Interviewer: An exposed tyrosine sits on a helix of our target, the ferric uptake regulation protein from Pseudomonadota. The target sequence is MSSENTELRKAGLKVTLPRVKIFNILQTTSEDHHLSAEDVYRKLLESGDDVGLATVYRVLTQFEAAGLVLRHNFEGGHAVFEMAGEEHHDHMVCTETSKVIEFYDSVIEERQRAIAEEHGYDLVDHSLILYVKPRKN

The starting minibinder is QPPREVDLRLTVEHGGREVTIDLSARARSLFELFAALQRAAPRQRVAEDEEAYEEILDQAGEKLLEKVGPLFNPELDELYRRHR

Structure prediction before any mutation:
Amino acid sequence: MSSENTELRKAGLKVTLPRVKIFNILQTTSEDHHLSAEDVYRKLLESGDDVGLATVYRVLTQFEAAGLVLRHNFEGGHAVFEMAGEEHHDHMVCTETSKVIEFYDSVIEERQRAIAEEHGYDLVDHSLILYVKPRKN
Amino acid sequence: QPPREVDLRLTVEHGGREVTIDLSARARSLFELFAALQRAAPRQRVAEDEEAYEEILDQAGEKLLEKVGPLFNPELDELYRRHR
């Protein structure tokens, strides 16, 4: 039984082979959960799958609309996609390698909420991106 | 990156009939352009069922990539040559 089928149906999407293949690529990428459409297409080609690039764009568009993936437009690059998680996280982007690192810090999260409250607002969402480079000793 | 104005007529042959999609959009990326394509071609206007719809959209999307893909992502020229 495929968990991909279950997640697609929960999102209101008909199960199709291209959707299953693309979902699996996004779900199983172990080192970097952030892939461009071209990265996904390249992985499909490496697997011998006959899925066109236009199909990849269509499916990713549908996944974002259904809330299955998040799209990020980090500086200096094309859009990248990751599986939508139930827990929020923020991002660091290495300016030398373009590597994307996920992080969460409860002190930062609490401070952001406190700042909004201090100005008379309730915080509803935020996006934090840190641009970093490797430390040199 | 500033948005680009895209104004295209995409003609797709499917099931022995010709489908024309008029795409007019302002887009910063191919992703935004594909989202605009889907809005410009609602299913009930272009197809009898969902399977036909997805085939028509994918064919239109391939024509879109051929026409303007490299303008949004210059690396697509290399990708197409390598895998076409």
């Amino acid at each position: 039984m495929s968990s991909e089928n279950t997640e697609l149906r929960k999102a209101g999407l008909k199960v199709t082979l291209p959707r299953v293949k693309i979902f699996n690529i996004l779900q199983t990428t172990s080192e970097d959960h952030h892939l461009s459409a071209e990265d996904v297409y390249r992985k499909l080609l490496e697997s011998g799958d006959d899925v066109g690039l236009a199909t990849v764009y269509r499916v990713l568009t549908q996944f974002e609309a259904a809330g299955l993936v998040l799209r990020h437009n980090f500086e200096g690059g094309h859009a990248v996609f990751e599986m939508a998680g139930e827990e929020h996280h923020d991002h660091m982007v290495c300016t030398e390698t373009s590597k994307v690192i996920e992080f969460y810090d409860s002190v930062i999260e609490e401070r952001q909420r406190a700042i909004a409250e201090e100005h008379g607002y309730d915080l509803v969402d935020h996006s934090l991106i840190l641009y970093v480079k490797p430390r040199k000793n | 990156q500033p948005p680009r104005e895209v104004d295209l007529r995409l003609t797709v042959e499917h099931g022995g009939r010709e489908v024309t999609i008029d795409l007019s959009a302002r887009a910063r990326s191919l992703f935004e352009l594909f989202a605009a394509l889907q809005r410009a071609a609602p299913r009930q206007r272009v197809a009898e069922d969902e399977e036909a719809y997805e085939e028509i959209l994918d064919q239109a999307g391939e024509k879109l990539l051929e026409k303007v893909g490299p303008l949004f992502n210059p690396e697509l020229d290399e990708l197409y040559r390598r895998h076409r």

What surrounds that tyrosine?

Designer: The target's Tyr57 lies between Ala54 and Arg58, near a strand carrying Arg71. The binder's first two helices cover this area, while its third reaches the target's Tyr41. All structures and outcomes here are computed predictions, and real binding may differ.

Interviewer: What does p.Ala35Arg/p.Glu62Ser do to the binder?

Designer: It is predicted to be tolerated, without displacing the starting design. Arg35, in helix 1, forms a salt bridge with target Glu64 but approaches the like-charged Arg71, so the effects may cancel. Ser62, in helix 2, loses glutamate's hydrogen bond to the target's Ala54 backbone.

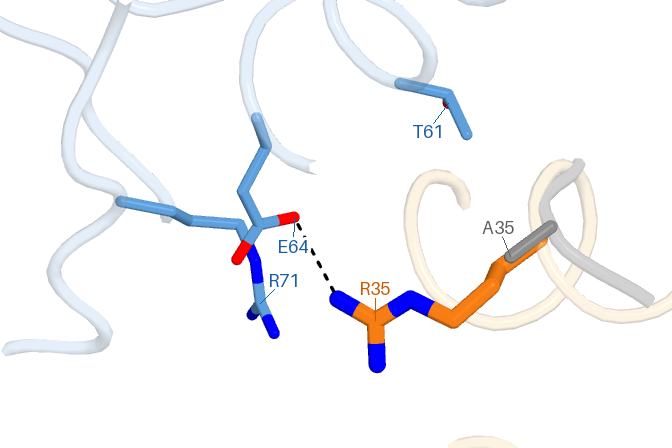
The binder's p.Ala35Arg beside Thr61, Glu64 and Arg71, with the old side chain gray, the new orange and target residues blue. The close-ups each come from a single predicted structure, whose polar contacts are dashed; the description keeps to bonds found in a majority of the models.

Interviewer: And p.Phe31Thr/p.Glu50Ser?

Designer: This ranks level with the start, which stays. Thr31 gives up phenylalanine's contacts with target Leu60, Thr61 and Glu64, but keeps Arg71 and Phe81 and adds Ala79. Ser50 loses only a faint contact with target Arg19. The large ring seems dispensable.

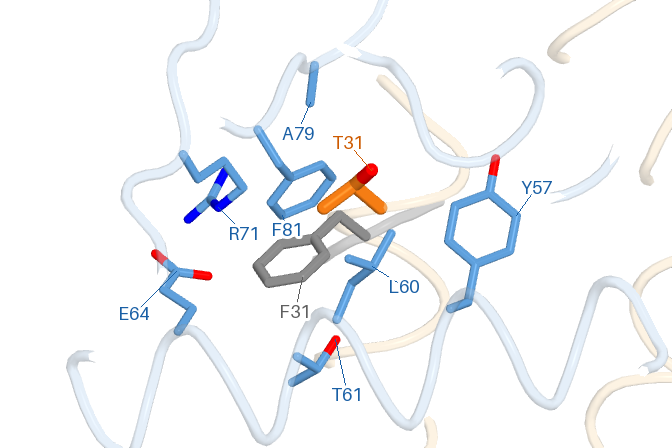
The edit p.Phe31Thr among target Tyr57, Thr61, Arg71 and Phe81.

Interviewer: What about p.Glu54Val/p.Leu65Met, in helix 2?

Designer: The modelled interaction gets weaker, so neither is kept. Valine cannot make glutamate's salt bridges to target Arg19 and Arg58, Met65 loses target Ala54, and the binder settles differently. Lost charge pairing is a plausible cause.

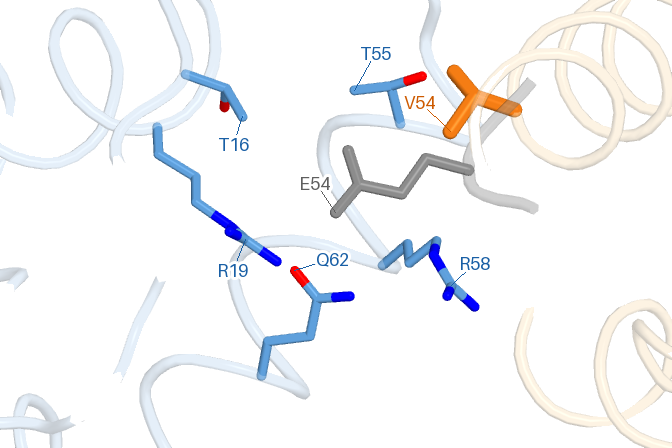
The edit p.Glu54Val near target Arg19, Thr55 and Arg58.

Interviewer: How does p.Phe34Leu/p.Asn73Tyr fare?

Designer: It makes little predicted difference and is set aside. Leu34 covers target Ala54 and Tyr57 as phenylalanine did. In a binder loop, Tyr73 trades a hydrogen bond to target Glu38 for packing against it.

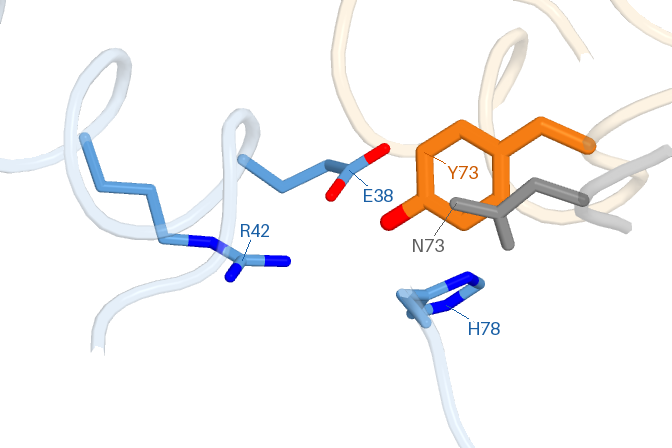
The edit p.Asn73Tyr beside target Glu38 and His78.

Interviewer: And p.Phe34Met/p.Asp58Tyr?

Designer: That variant ranks worse than the start and is dropped. Met34 keeps the same partners. Tyr58 still touches target Thr55 but loses aspartate's hydrogen bond to it and the salt bridge with target Arg58, probably the costlier change.

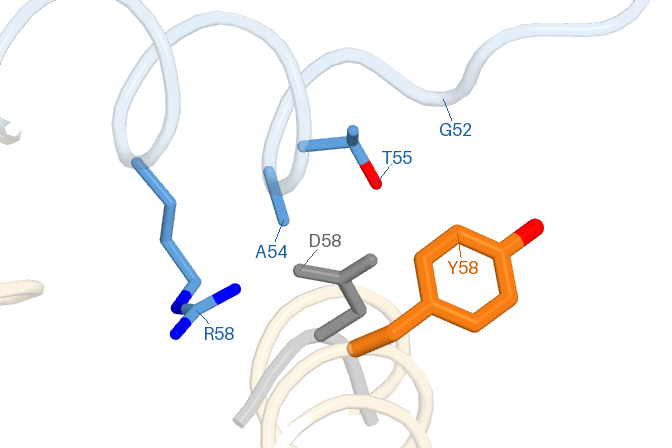
The edit p.Asp58Tyr near target Thr55 and Arg58.

Interviewer: What happens with p.Leu30Asn/p.Leu79Arg?

Designer: The prediction is essentially unchanged, so the start remains. Asn30 still rests against target Tyr57. In helix 3, Arg79 adds a hydrogen bond to target Tyr41 and swaps contact with Glu38 for Leu53, while binder His83 leaves target Leu45.

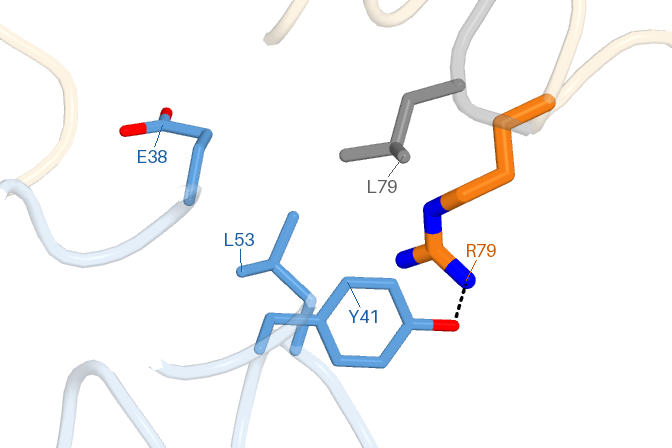
The edit p.Leu79Arg among target Glu38, Tyr41 and Leu53.

Interviewer: What about p.Phe31Pro/p.Glu32Asp?

Designer: It comes out ahead in the prediction and becomes the best design so far. Pro31 nestles against target Tyr57, Arg71, Ala79 and Phe81. Asp32 forms a salt bridge with Arg71, where glutamate had no lasting partner, and binder Leu65 gains Tyr57. Proline often suits the start of a helix, though either edit could be responsible.

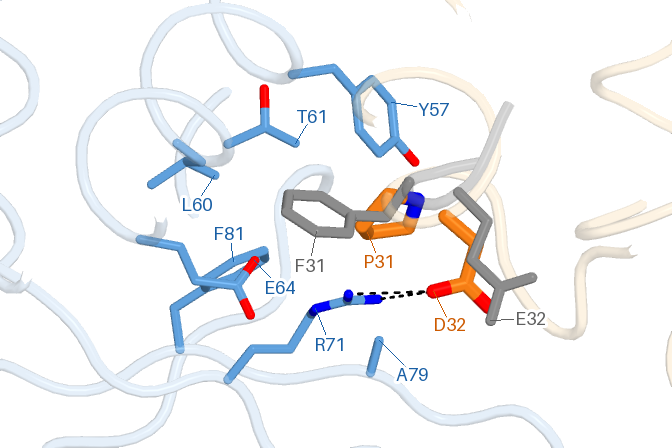
The edits p.Phe31Pro/p.Glu32Asp near target Tyr57, Arg71, Ala79 and Phe81.

Interviewer: From there, p.Asp32Tyr/p.Glu62Leu?

Designer: This is predicted to be severely damaging and is discarded. Tyr32 leans on target Arg71 without pairing with its charge, and Leu62 only grazes target Ala54. Removing two acids facing an arginine-rich site may explain it, but their shares are unknown.

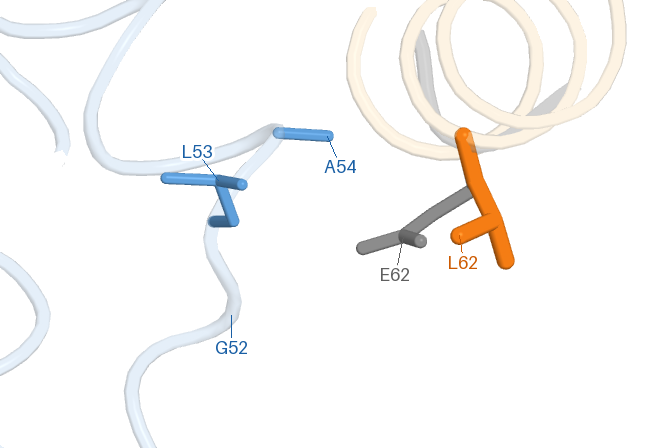
The edit p.Glu62Leu beside target Gly52, Leu53 and Ala54.

Interviewer: And p.Ser29Asn/p.Glu54Asp?

Designer: The modelled interaction gets stronger, making this the best design so far. In the loop before helix 1, Asn29 keeps serine's hydrogen bond to target Arg71 and adds Asn73. The shorter Asp54 retains the salt bridges to target Arg19 and Arg58 and hydrogen-bonds to Gln62. Binder Gln38 also engages the target's Thr61 and Arg58 backbone. This richer polar network may account for the gain.

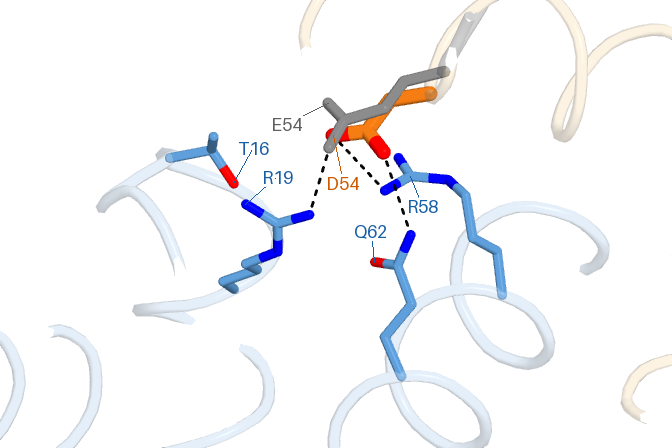
The edit p.Glu54Asp among target Arg19, Arg58 and Gln62.

Interviewer: What of p.Gln1Asn/p.His83Asn, at the binder's ends?

Designer: They are predicted to be tolerated, but aren't adopted. Asn1 picks up target Gly76, while Asn83 keeps target Leu45 and loses Tyr41. These look like peripheral contacts.

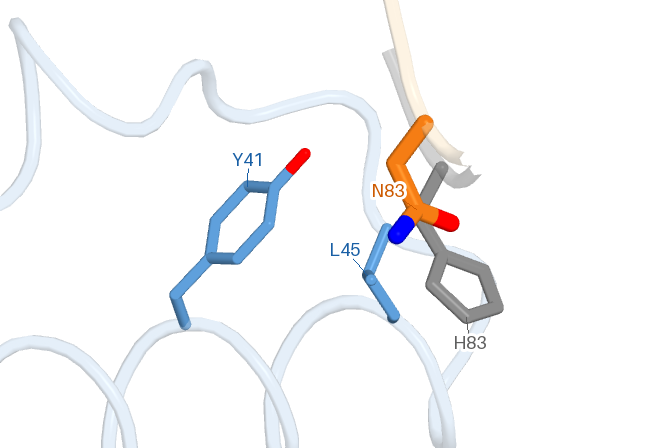
The edit p.His83Asn beside target Tyr41 and Leu45.

Interviewer: How about p.Asp54Val/p.Glu62Ser?

Designer: It falls behind in the prediction and is dropped. Val54 touches target Arg58 but forfeits the salt bridges and the bond to Gln62, and Ser62 hardly reaches target Ala54. Serine appeared in a neutral variant earlier, whereas both Val54 variants rank worse, which points toward the missing acid at 54.

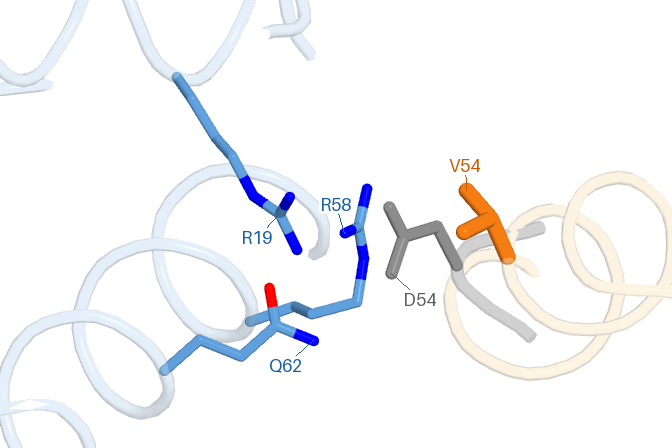
The edit p.Asp54Val near target Arg19, Arg58 and Gln62.

Interviewer: And p.Gln1Asn/p.Gln38Glu?

Designer: The ranking holds steady, and neither is carried forward. Asn1 again meets target Gly76. In helix 1, Glu38 trades glutamine's contacts for a salt bridge with target Arg58 and a hydrogen bond to Gln62. Binder Asp54 loses its own bond to Gln62, so the acids may be competing.

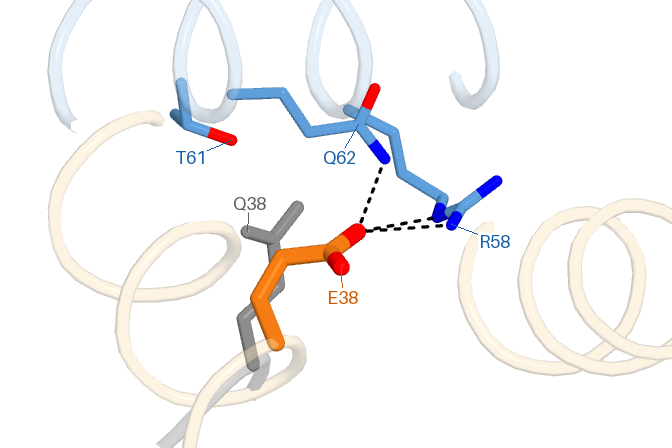
The edit p.Gln38Glu beside target Arg58, Thr61 and Gln62.

Interviewer: What does p.Asn29Ser/p.Gln38Met do?

Designer: It ranks about level, leaving the best design so far in place. Ser29 bonds to target Asn73 but not Arg71. Met38 lies against target Thr61 and Gln62, without the backbone hydrogen bond. Neither amide appears essential.

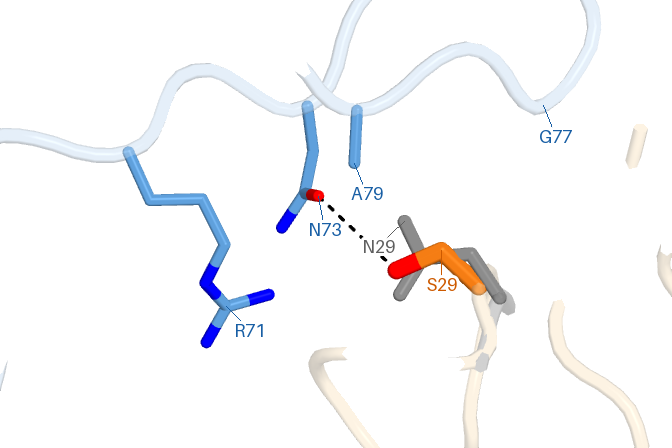
The edit p.Asn29Ser near target Arg71 and Asn73.

Interviewer: And p.Leu30Tyr/p.Leu65Lys?

Designer: The modelled interaction gets much weaker, so both are discarded. Tyr30 still meets target Tyr57, but Lys65 loses Ala54 and Tyr57, keeping only Leu53. Binder Asn29 and Pro31 also let go of target Arg71. A charge on this hydrophobic patch, a bulkier ring at 30, or both could be the cause.

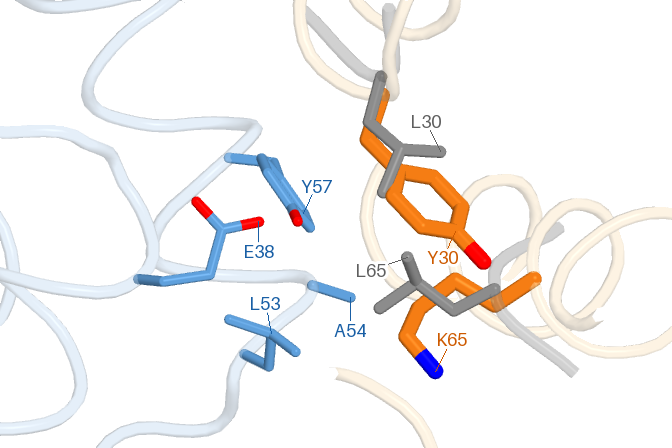
The edits p.Leu30Tyr/p.Leu65Lys around target Leu53, Ala54 and Tyr57.

Interviewer: What about p.Gln38Glu/p.Leu79Ile?

Designer: Its predicted effect is negligible, and it isn't kept. Binder Glu38 again pairs with target Arg58 and takes over Gln62 from binder Asp54. Ile79 preserves the contact with target Tyr41 and adds the target's Glu38.

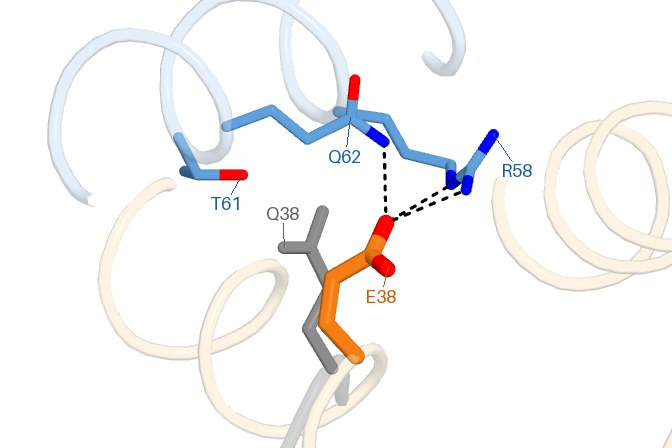
The edit p.Gln38Glu with target Arg58, Thr61 and Gln62.

Interviewer: And p.Gln1Asn/p.Leu76Val?

Designer: This ranks alongside the best design so far without replacing it. Asn1 touches target Gly76, and Val76, in helix 3, rests against target Leu53, which leucine only brushed. Extra contact need not improve a prediction.

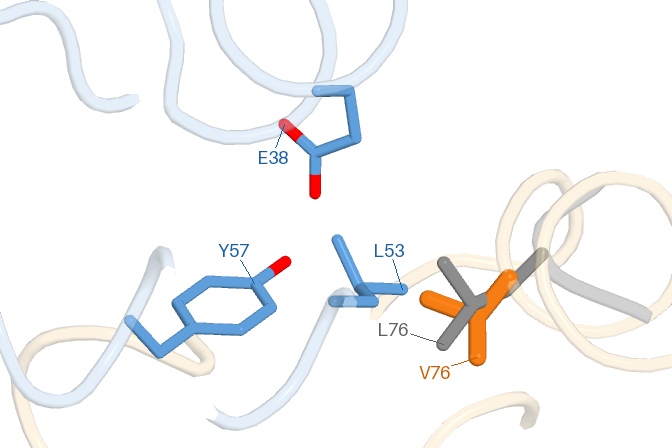
The edit p.Leu76Val near target Glu38, Leu53 and Tyr57.

Interviewer: Which design is best overall?

Designer: The one carrying p.Ser29Asn/p.Phe31Pro/p.Glu32Asp/p.Glu54Asp, which ranks better than the start and has a confidently predicted interface. Its sequence is QPPREVDLRLTVEHGGREVTIDLSARARNLPDLFAALQRAAPRQRVAEDEEAYDEILDQAGEKLLEKVGPLFNPELDELYRRHR

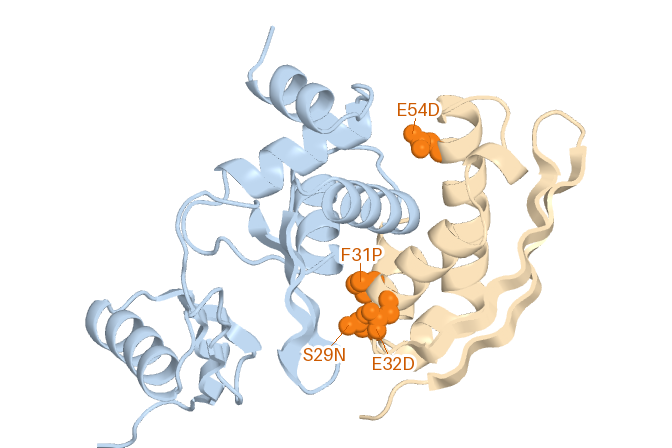
The final complex, with the target pale blue, the binder pale orange and side chains differing from the start as orange spheres.

Interviewer: So what does this target want from a binder?

Designer: The predictions favor acids facing its arginines: binder Asp32 at Arg71, Asp54 between Arg19 and Arg58, and Asp58 at Thr55 and Arg58. They also favor nonpolar cover around the target's Leu53, Ala54 and Tyr57, supplied by binder Leu30, Pro31, Phe34 and Leu65. A small hydrogen-bonding side chain at binder position 29 suits the neighboring strand, while positions 38 and 79 and the chain ends look permissive.

Avoid replacing those acids with hydrophobic or aromatic residues, and be wary of tyrosine at 30, leucine at 62 and methionine or lysine at 65. Since the edits came in pairs, each preference for a single position remains an inference.